# Antibody Fv design against a Mycobacterium simiae complex membrane protein

The target is an alanine and proline rich membrane protein from the Mycobacterium simiae complex, and the sequence used here may be a single domain of it.

Target sequence: MGLLAVATSSRQVFDAGSRYLSTKLAEQPATPPDLAAAIQKLANIYQQLAIDYLAEAPDSETNPLIRAGTDAHTTIEGLCK

The site is mostly helical. One stretch of the target runs from a polar patch at Asp59, Ser60 and Asn63, through Ile66 and Arg67, to Thr70, His73 and Thr74. Beside it lies a patch formed by Ser9, Ser10, Val13 and Phe14.

Starting Fv: VH: DVQLQESGPSLVKPSQTLSLTCSVTGDSITRRGWSWIRKFPGNRLEYMGYVDYDGSTYYNPSLKSRISITRDTSKNQYYLDLNSVTTEDTATYYCANHRAEYWGQGTLVTVSA VL: DIVLTQSPATLSVTPGNSVSLSCRASQSVDIFLHWYQQKSHESPRLLIKFAVVRESGIPSRFSGSGSGTDFTLSINSVETEDFGMYFCQQFYNDLETFGGGTKLEIK

Folding the sequences together gives this model.
């Protein structure tokens, strides 16, 4: 993704990812409710991961968020088929 | 700085249990998940499994009946036990954190009669 | 299982030239992919995390790009110290997998 090519830290990549998802969702108001909720959940998870990487949080905080993020991504992929 | 060091035997006989120790310095073992990864002859890497920050474990299904990963938080160490080894288990064994950002030096284990 | 296919298997390059190494995933792994370098008799060294983030201490000639299924590691102006094996690794699920590697060697 061209958006991620400018990131230089984990915080920045998750911030950029969160903003990209939120912008895409706002641009497409006809998005089905289940898909919109899943995209919003992923954007929120990315925002929390950005905060956690800025704060150098332990795995007890980041591991559950990464798992939630990959689960949300899998849900999105399934809904887009 | 987190540092990892593998220790254990370099030669194990078939049908025995391979047992390795990873000593961790520079961080508490309870702050992270910790994994074992091995490299076979021919440069193939295999993720064997991990023990997470809370003590829960995940094992590669190909090894699930033979593998155990445990830890001792008072010694800041975690362990690999691989049961019933064969010559196909000959590999360099690495300890690493869960997502493999820090690696030990590796220890070659040969399984041979 | 998520299969990572690295290409080419071997890449011969004259120092000073630039190269790109490919890693393709059998299904989307979003940005949950790392790149590693492993020189002879050394442990793997993390180069790029989350597909695009250069690890601290890694020279700026290394960069990562891509997301989803297609990922690229680029090395601008290859130096003699860069020769060795390069691996990608996904951590999208608990069964983390590695690519088969690309050997970067002197032409």
């Amino acid at each position: 993704m061209g958006l991620l090519a400018v990131a230089t830290s984990s915080r920045q990549v998750f911030d950029a990812g969160s903003r990209y998802l939120s912008t895409k969702l706002a641009e497409q108001p006809a998005t089905p409710p289940d898909l919109a909720a899943a995209i919003q959940k992923l954007a929120n998870i990315y925002q929390q991961l950005a905060i956690d990487y800025l704060a150098e949080a332990p795995d007890s905080e980041t591991n559950p968020l990464i798992r939630a993020g990959t689960d949300a991504h899998t849900t999105i992929e399934g809904l887009c088929k | 700085d987190v540092q990892l060091q593998e220790s254990g035997p370099s030669l194990v006989k078939p049908s025995q249990t391979l047992s390795l120790t990873c000593s961790v310095t520079g961080d508490s073992i309870t702050r992270r998940g910790w994994s074992w990864i091995r490299k076979f002859p021919g440069n193939r890497l295999e993720y064997m499994g991990y023990v997470d920050y809370d003590g829960s474990t995940y094992y590669n299904p190909s090894l699930k009946s033979r593998i155990s990963i445990t830890r001792d938080t008072s010694k800041n160490q975690y362990y690999l036990d691989l049961n019933s080894v064969t010559t196909e288990d000959t590999a360099t064994y690495y300890c690493a954190n869960h997502r493999a950002e820090y690696w030990g030096q590796g220890t070659l284990v040969t399984v041979s009669a | 299982d998520i299969v990572l296919t690295q290409s080419p298997a071997t890449l011969s390059v004259t120092p000073g030239n630039s190269v790109s190494l490919s890693c393709r995933a059998s299904q989307s792994v979003d940005i949950f992919l790392h790149w590693y370098q492993q020189k002879s008799h050394e442990s793997p060294r993390l180069l790029i995390k989350f597909a695009v983030v250069r690890e601290s201490g890694i020279p700026s000639r290394f960069s990562g790009s891509g997301s989803g299924t297609d990922f690229t590691l680029s090395i601008n102006s290859v130096e003699t110290e860069d020769f060795g094996m390069y691996f990608c690794q996904q951590f999208y699920n608990d069964l983390e997998t590695f690519g088969g590697g690309t050997k970067l060697e002197i032409k």

Residues are numbered sequentially along each chain, not by an antibody scheme. All structures and outcomes described here are computed, and none has been measured in an experiment.

In the starting design, VH covers the polar patch, while VL covers the Thr70 region and the Phe14 patch. Each variant is made from the best design so far, called the parent, and is compared with it.

## The Asp59 and Asn63 patch and the neighbouring Arg67

Variant 1 has glutamate in place of both VH Asp52 and VL Asp94, and is more likely to bind, by the model. VH Glu52 keeps the hydrogen bond that aspartate makes to target Asn63, and VL residue 94 only grazes target Arg67 in either form. Nearby, VL Tyr92 gains a backbone hydrogen bond to that arginine. The longer acids may let the loops settle differently, but their own contacts do not explain the gain. Both are carried forward.

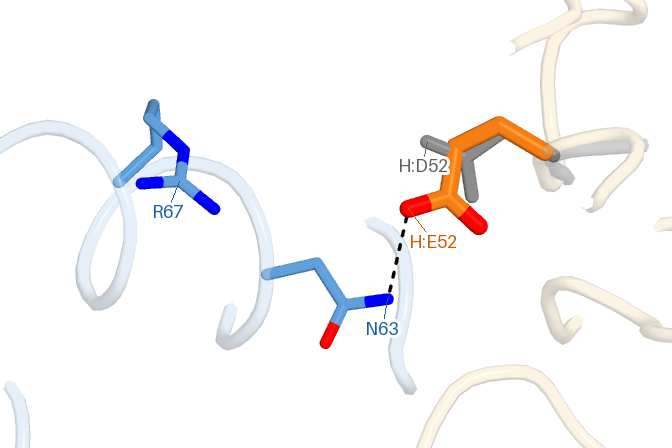
Glutamate (orange) in place of VH Asp52 (gray), with target Asn63 and Arg67 in blue. These views use one predicted model apiece and draw its polar contacts as dashes; the discussion ignores those that don't recur across predictions.

Variant 2 puts serine in place of VH Arg31, leucine in place of VH Arg32 and aspartate in place of VL Glu94. The set is predicted to be very harmful. In the parent, VH Arg31 bonds backbone to backbone with target Asp59, and VH Arg32 rests against the same residue. The variant has no reliable placement on the target. Removing positive charge beside an acid is a plausible cause, though the VL reversion cannot be excluded.

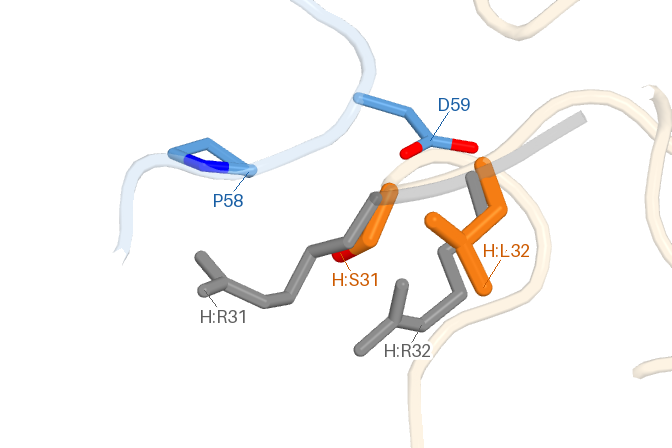
Serine and leucine in place of VH Arg31 and Arg32, with target Pro58 and Asp59.

## The Val13 and Phe14 patch and the Ser60 edge

Variant 3, with lysine in place of VH Tyr53, leucine in place of VL Phe32 and glutamine in place of VL Val53, is far less likely to bind, by the model. The parent's tyrosine lies against target Asp59 and Ser60, its phenylalanine against target Phe14, Ile66 and Thr70, and its valine against target Ser9 and Val13. No dependable complex emerges, perhaps because packing is disturbed across the site at once.

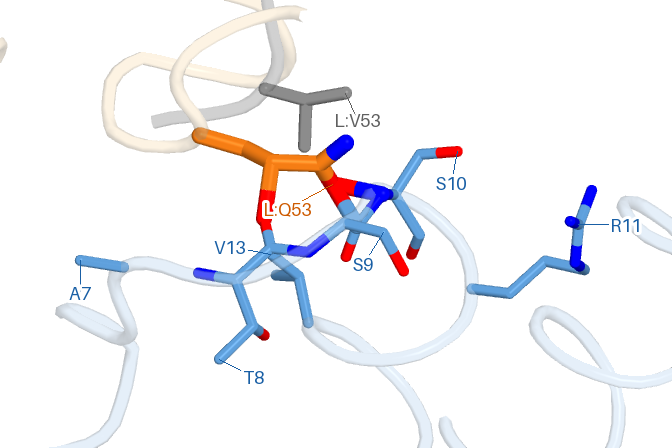
Glutamine in place of VL Val53, with target residues including Ser9, Ser10 and Val13.

Variant 4 has tyrosine in place of VH Arg31, leucine in place of VH Tyr53 and tyrosine in place of VL Val53. These are predicted to be strongly harmful together. The binding geometry becomes too uncertain to read new contacts. VH gives up a charge and a ring beside target Asp59, and the new VL ring may be too large for the valine's spot at target Ser9 and Val13.

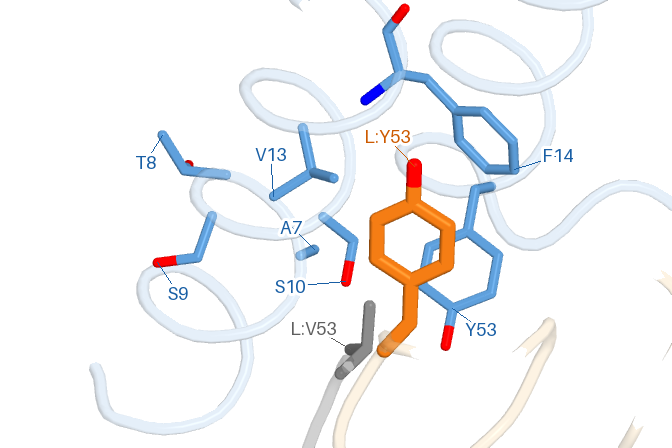
Tyrosine in place of VL Val53, with target residues including Ser9, Val13 and Phe14.

## The helix face around Thr70 and His73

Variant 5 carries only histidine in place of VL Tyr92, which is predicted to be harmful. The tyrosine lies on target Thr70 and His73 and makes hydrogen bonds along the helix from Arg67 to Thr74. Histidine merely brushes target Arg67 and Thr70. New contacts elsewhere, including a hydrogen bond from VH Arg99 to target Thr62, do not compensate. The smaller ring probably lacks the reach to combine packing with hydrogen bonding here.

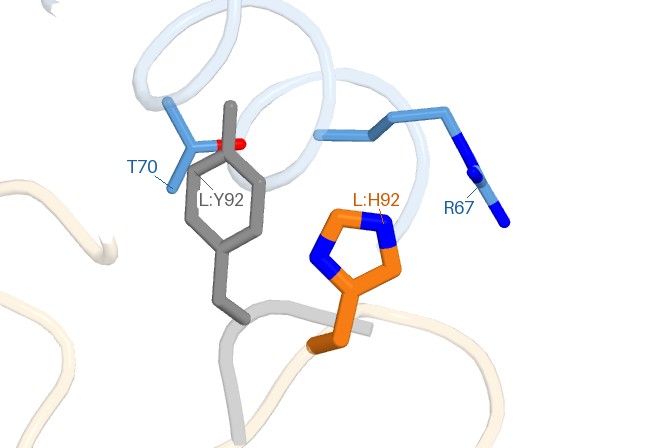
Histidine in place of VL Tyr92, with target Arg67 and Thr70 and the parent overlaid on the new pose.

Variant 6 carries tyrosine in place of VL Asp30 and is more likely to bind, by the model. Aspartate hydrogen bonds to target Tyr46 and touches His73. Tyrosine gives up that bond, stays on target His73 and extends to Glu77, which it both leans on and hydrogen bonds to. Around it, VL Phe32 trades target Phe14 for His73, VL Phe91 meets target Ile66, and VL Tyr92 loses some hydrogen bonding. A neutral ring likely suits the surroundings of Glu77 better than an acid does. This variant becomes the parent.

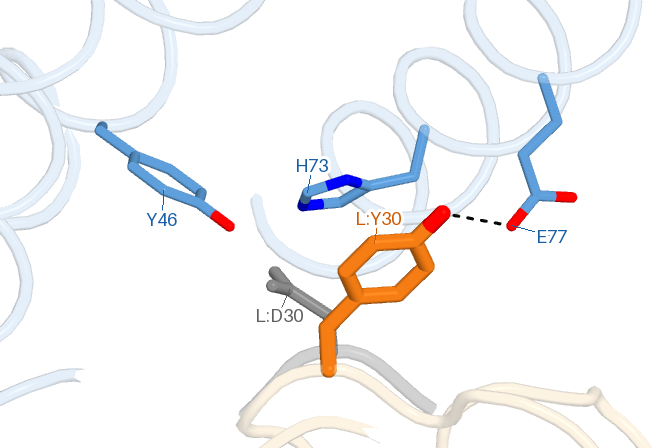
Tyrosine in place of VL Asp30, with target Tyr46, His73 and Glu77.

## The rim near Glu77 and Asp59

In variant 7, asparagine in place of VL Ser28 is predicted to be harmless, with no clear benefit. Serine has no lasting contact, and asparagine only just reaches target Glu77. A backbone hydrogen bond also appears between VH Arg31 and target Ser60. The position seems peripheral, and the parent stays.

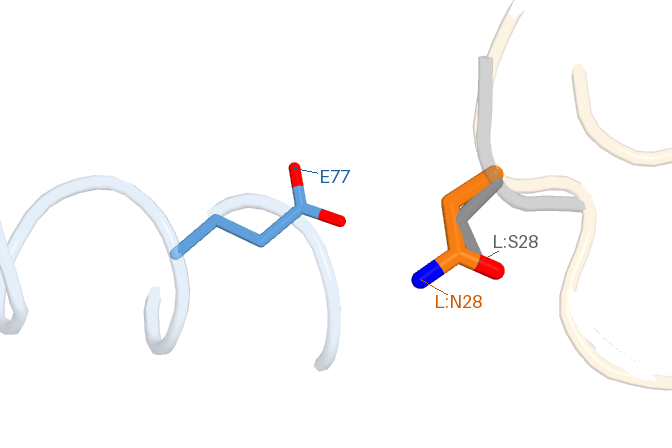
Asparagine in place of VL Ser28, with target Glu77.

Variant 8, with aspartate in place of VH Glu101, is about as likely to bind as the parent, by the model. Glutamate sits near the like charge of target Asp59, whereas the shorter acid makes no persistent contact. Any repulsion relieved is apparently minor, and the substitution is not kept.

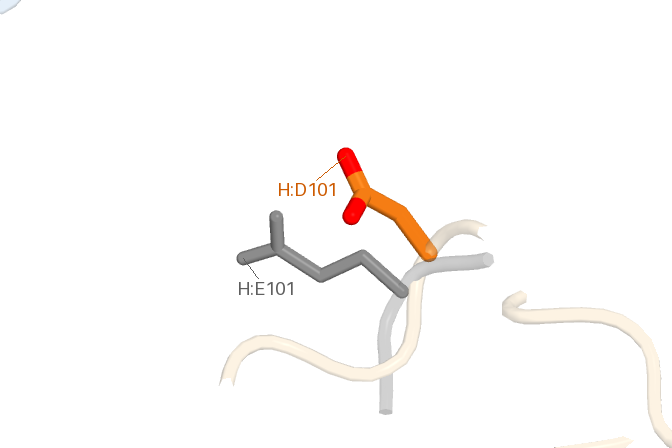
Aspartate in place of VH Glu101, with no target residue near enough to draw.

Variant 9 combines asparagine in place of VL Ser28 with histidine in place of VL Leu95. The pair is predicted to be neutral. Asparagine again skims target Glu77, and neither residue at VL 95 engages the target steadily. VH Arg99 comes off target Ile66 at no evident cost. The parent is unchanged.

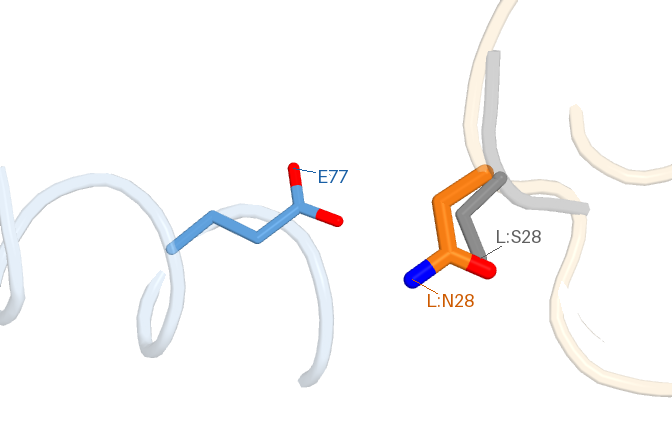
Asparagine in place of VL Ser28 in the paired variant, with target Glu77.

## The centre of the site, from Asp59 to Arg67

Variant 10 has arginine in place of VH His98, histidine in place of VH Ala100 and arginine in place of VL Glu94. Together they are predicted to be helpful. The direct contacts do not explain this: VH residue 98 loses its hydrogen bond to target Asn63, and VL residue 94 loses the salt bridge it makes with target Arg67 in this parent. Both arginines make only glancing contact, and VH residue 100 has no steady partner before or after.

The surroundings of target Asp59 also shift. VH Gly33 gains a backbone hydrogen bond to it, VH Tyr53 settles against it and the like-charged VH Glu52 draws close, while VH Arg32 loses its salt bridge there. The benefit may come from this repositioning, but no single substitution can be credited. All three pass into the new parent.

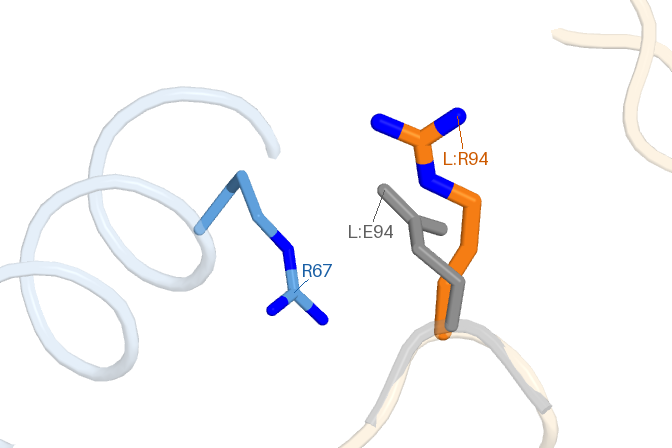
Arginine in place of VL Glu94, with target Arg67.

Variant 11 puts leucine in place of VH Glu52, tyrosine in place of VL Phe32 and methionine in place of VL Asn93. By the model, it is much less likely to bind, and its position on the target is unresolved. Leucine cannot supply glutamate's hydrogen bond to target Asn63. The added hydroxyl may also fit poorly where phenylalanine meets target Ile66, Thr70 and His73. The replaced asparagine has only marginal contact with target Arg67.

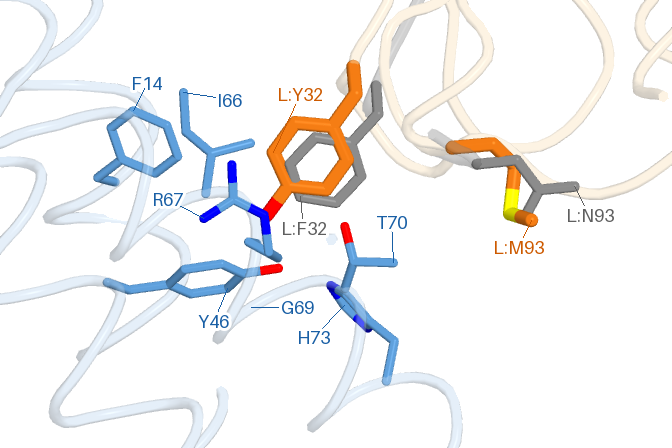
Tyrosine and methionine in place of VL Phe32 and Asn93, with target residues including Ile66, Arg67, Thr70 and His73.

Variant 12, with glutamine in place of VH Arg32 and arginine in place of VH Tyr53, is far less likely to bind, by the model. Both original residues rest on target Asp59. Glutamine has no stable contact, and the new arginine hydrogen bonds to the backbone of target Ser60 instead. The bonds from VH Gly33 to target Asp59 and from VH Glu52 to target Asn63 also disappear. Despite some new contacts elsewhere, VH seems to lose its seat on the polar patch.

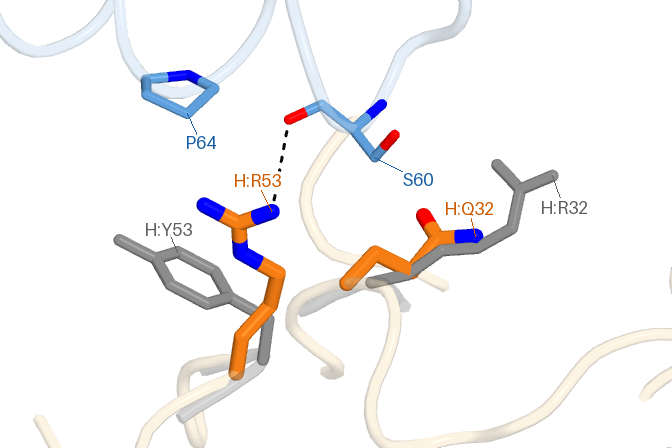
Arginine in place of VH Tyr53 and glutamine in place of VH Arg32, with target Ser60 and Pro64 and the parent overlaid on the new pose.

## CDR-L1 and the VH contacts across the site

Variant 13 has lysine in place of VH Arg32, leucine in place of VL Tyr30 and valine in place of VL Ile31. The combination is predicted to be harmless but no better. Lysine stays against target Asp59, leucine keeps target His73 but loses Glu77, and valine touches target Val13 as well as Phe14. VH Arg99 loses its polar links to target Ala57, Asp59 and Thr62. Retaining charge and hydrophobic packing may be enough to offset these losses. The parent stays.

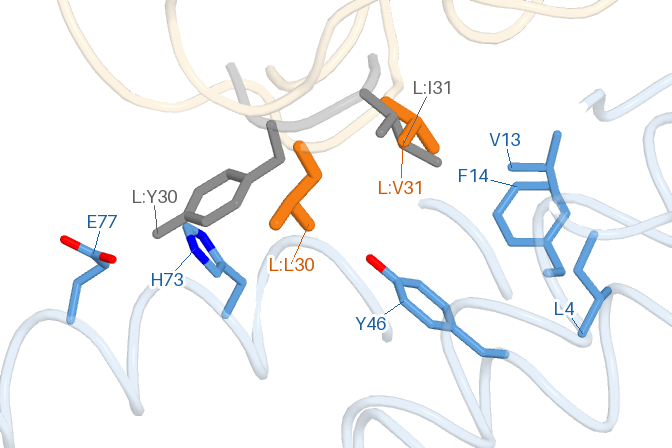
Leucine and valine in place of VL Tyr30 and Ile31, with target residues including Val13, Phe14, His73 and Glu77.

Variant 14 puts aspartate in place of both VH Glu52 and VL Tyr30, which is predicted to be very harmful. The parent's residues reach target Asn63 from VH and target His73 and Glu77 from VL, while the variant yields no trustworthy arrangement. Shorter reach and an acid near Glu77 may contribute. However, the starting design docks with both aspartates, so their cost probably depends on the other substitutions now present.

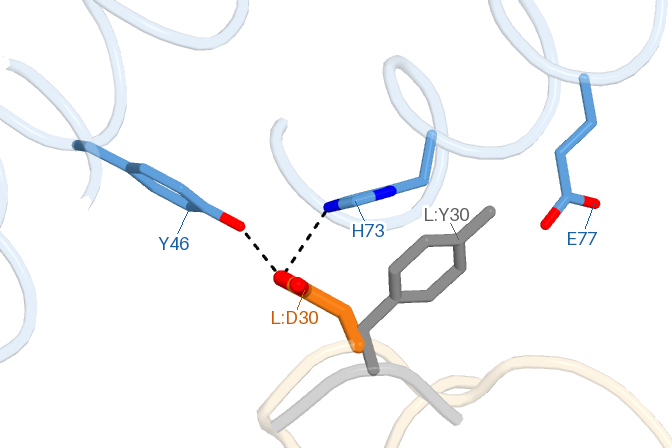
Aspartate in place of VL Tyr30, with target Tyr46, His73 and Glu77.

With isoleucine in place of VH Arg32 and leucine in place of VL Phe32, variant 15 is much less likely to bind, by the model. It cannot be placed with any certainty. It removes both a positive charge at target Asp59 and a flat ring spanning target Ile66, Thr70 and His73, and either loss could be responsible.

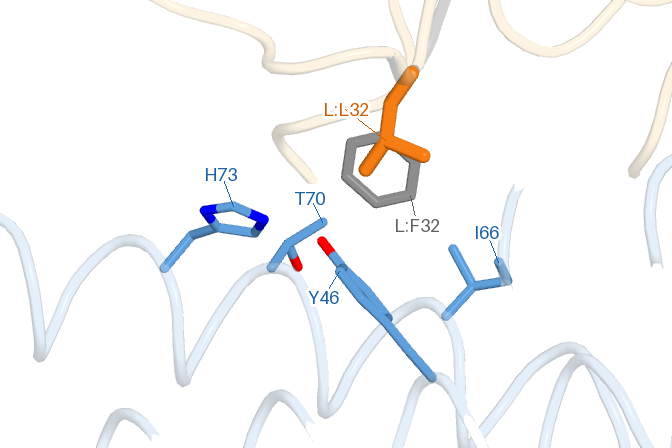
Leucine in place of VL Phe32, with target Tyr46, Ile66, Thr70 and His73.

## The CDR-H2 and CDR-L2 flanks

Variant 16 has arginine in place of VH Tyr53, tyrosine in place of VH Arg98 and phenylalanine in place of VL Val53. The set is predicted to be severely harmful, and no convincing complex forms. The parent's tyrosine covers target Asp59 and Ser60, its arginine lightly touches target Asn63, and its valine fits against target Ser9, Ser10 and Val13. Lost packing on one flank and crowding on the other are possible causes.

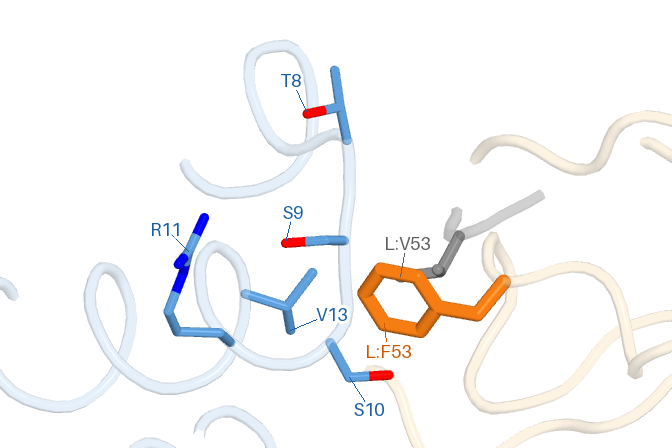
Phenylalanine in place of VL Val53, with target residues including Ser9, Ser10 and Val13.

## The whole interface

The best design is variant 10, which is far more likely to bind than the starting Fv, by the model. It differs from the start at VH Glu52, Arg98 and His100 and at VL Tyr30 and Arg94.

Final Fv: VH: DVQLQESGPSLVKPSQTLSLTCSVTGDSITRRGWSWIRKFPGNRLEYMGYVEYDGSTYYNPSLKSRISITRDTSKNQYYLDLNSVTTEDTATYYCANRRHEYWGQGTLVTVSA VL: DIVLTQSPATLSVTPGNSVSLSCRASQSVYIFLHWYQQKSHESPRLLIKFAVVRESGIPSRFSGSGSGTDFTLSINSVETEDFGMYFCQQFYNRLETFGGGTKLEIK

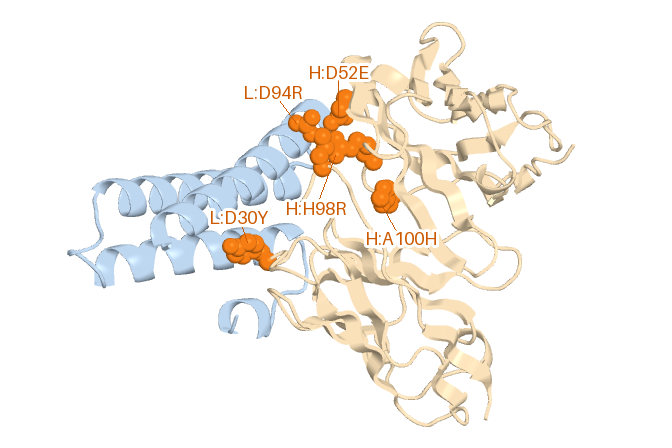
The final complex, with the target in pale blue, the binder in pale orange and side chains that differ from the start as orange spheres.

Along the target helix from Ile66 to Glu77, the predictions favor aromatic and hydrophobic VL side chains. The clearest evidence, from single substitutions, supports tyrosine over histidine at VL 92 and tyrosine over aspartate at VL 30, where leucine is also tolerated in one combination. They also appear to favor keeping VL Phe32 on target Ile66 and Thr70, and a compact valine at VL 53 against target Val13. VL Phe50 covers target Phe14 but is untested.

At target Asp59, Ser60 and Asn63, the predictions favor arginine or lysine at VH 32, tyrosine at VH 53 and a hydrogen-bonding glutamate at VH 52. They disfavor designs that remove the charge at VH 32, replace VH Tyr53 or VL Phe32, or enlarge VL Val53, although all of these preferences rest on combined substitutions. The changes tried at VL 28, VL 95 and VH 101 make little predicted difference.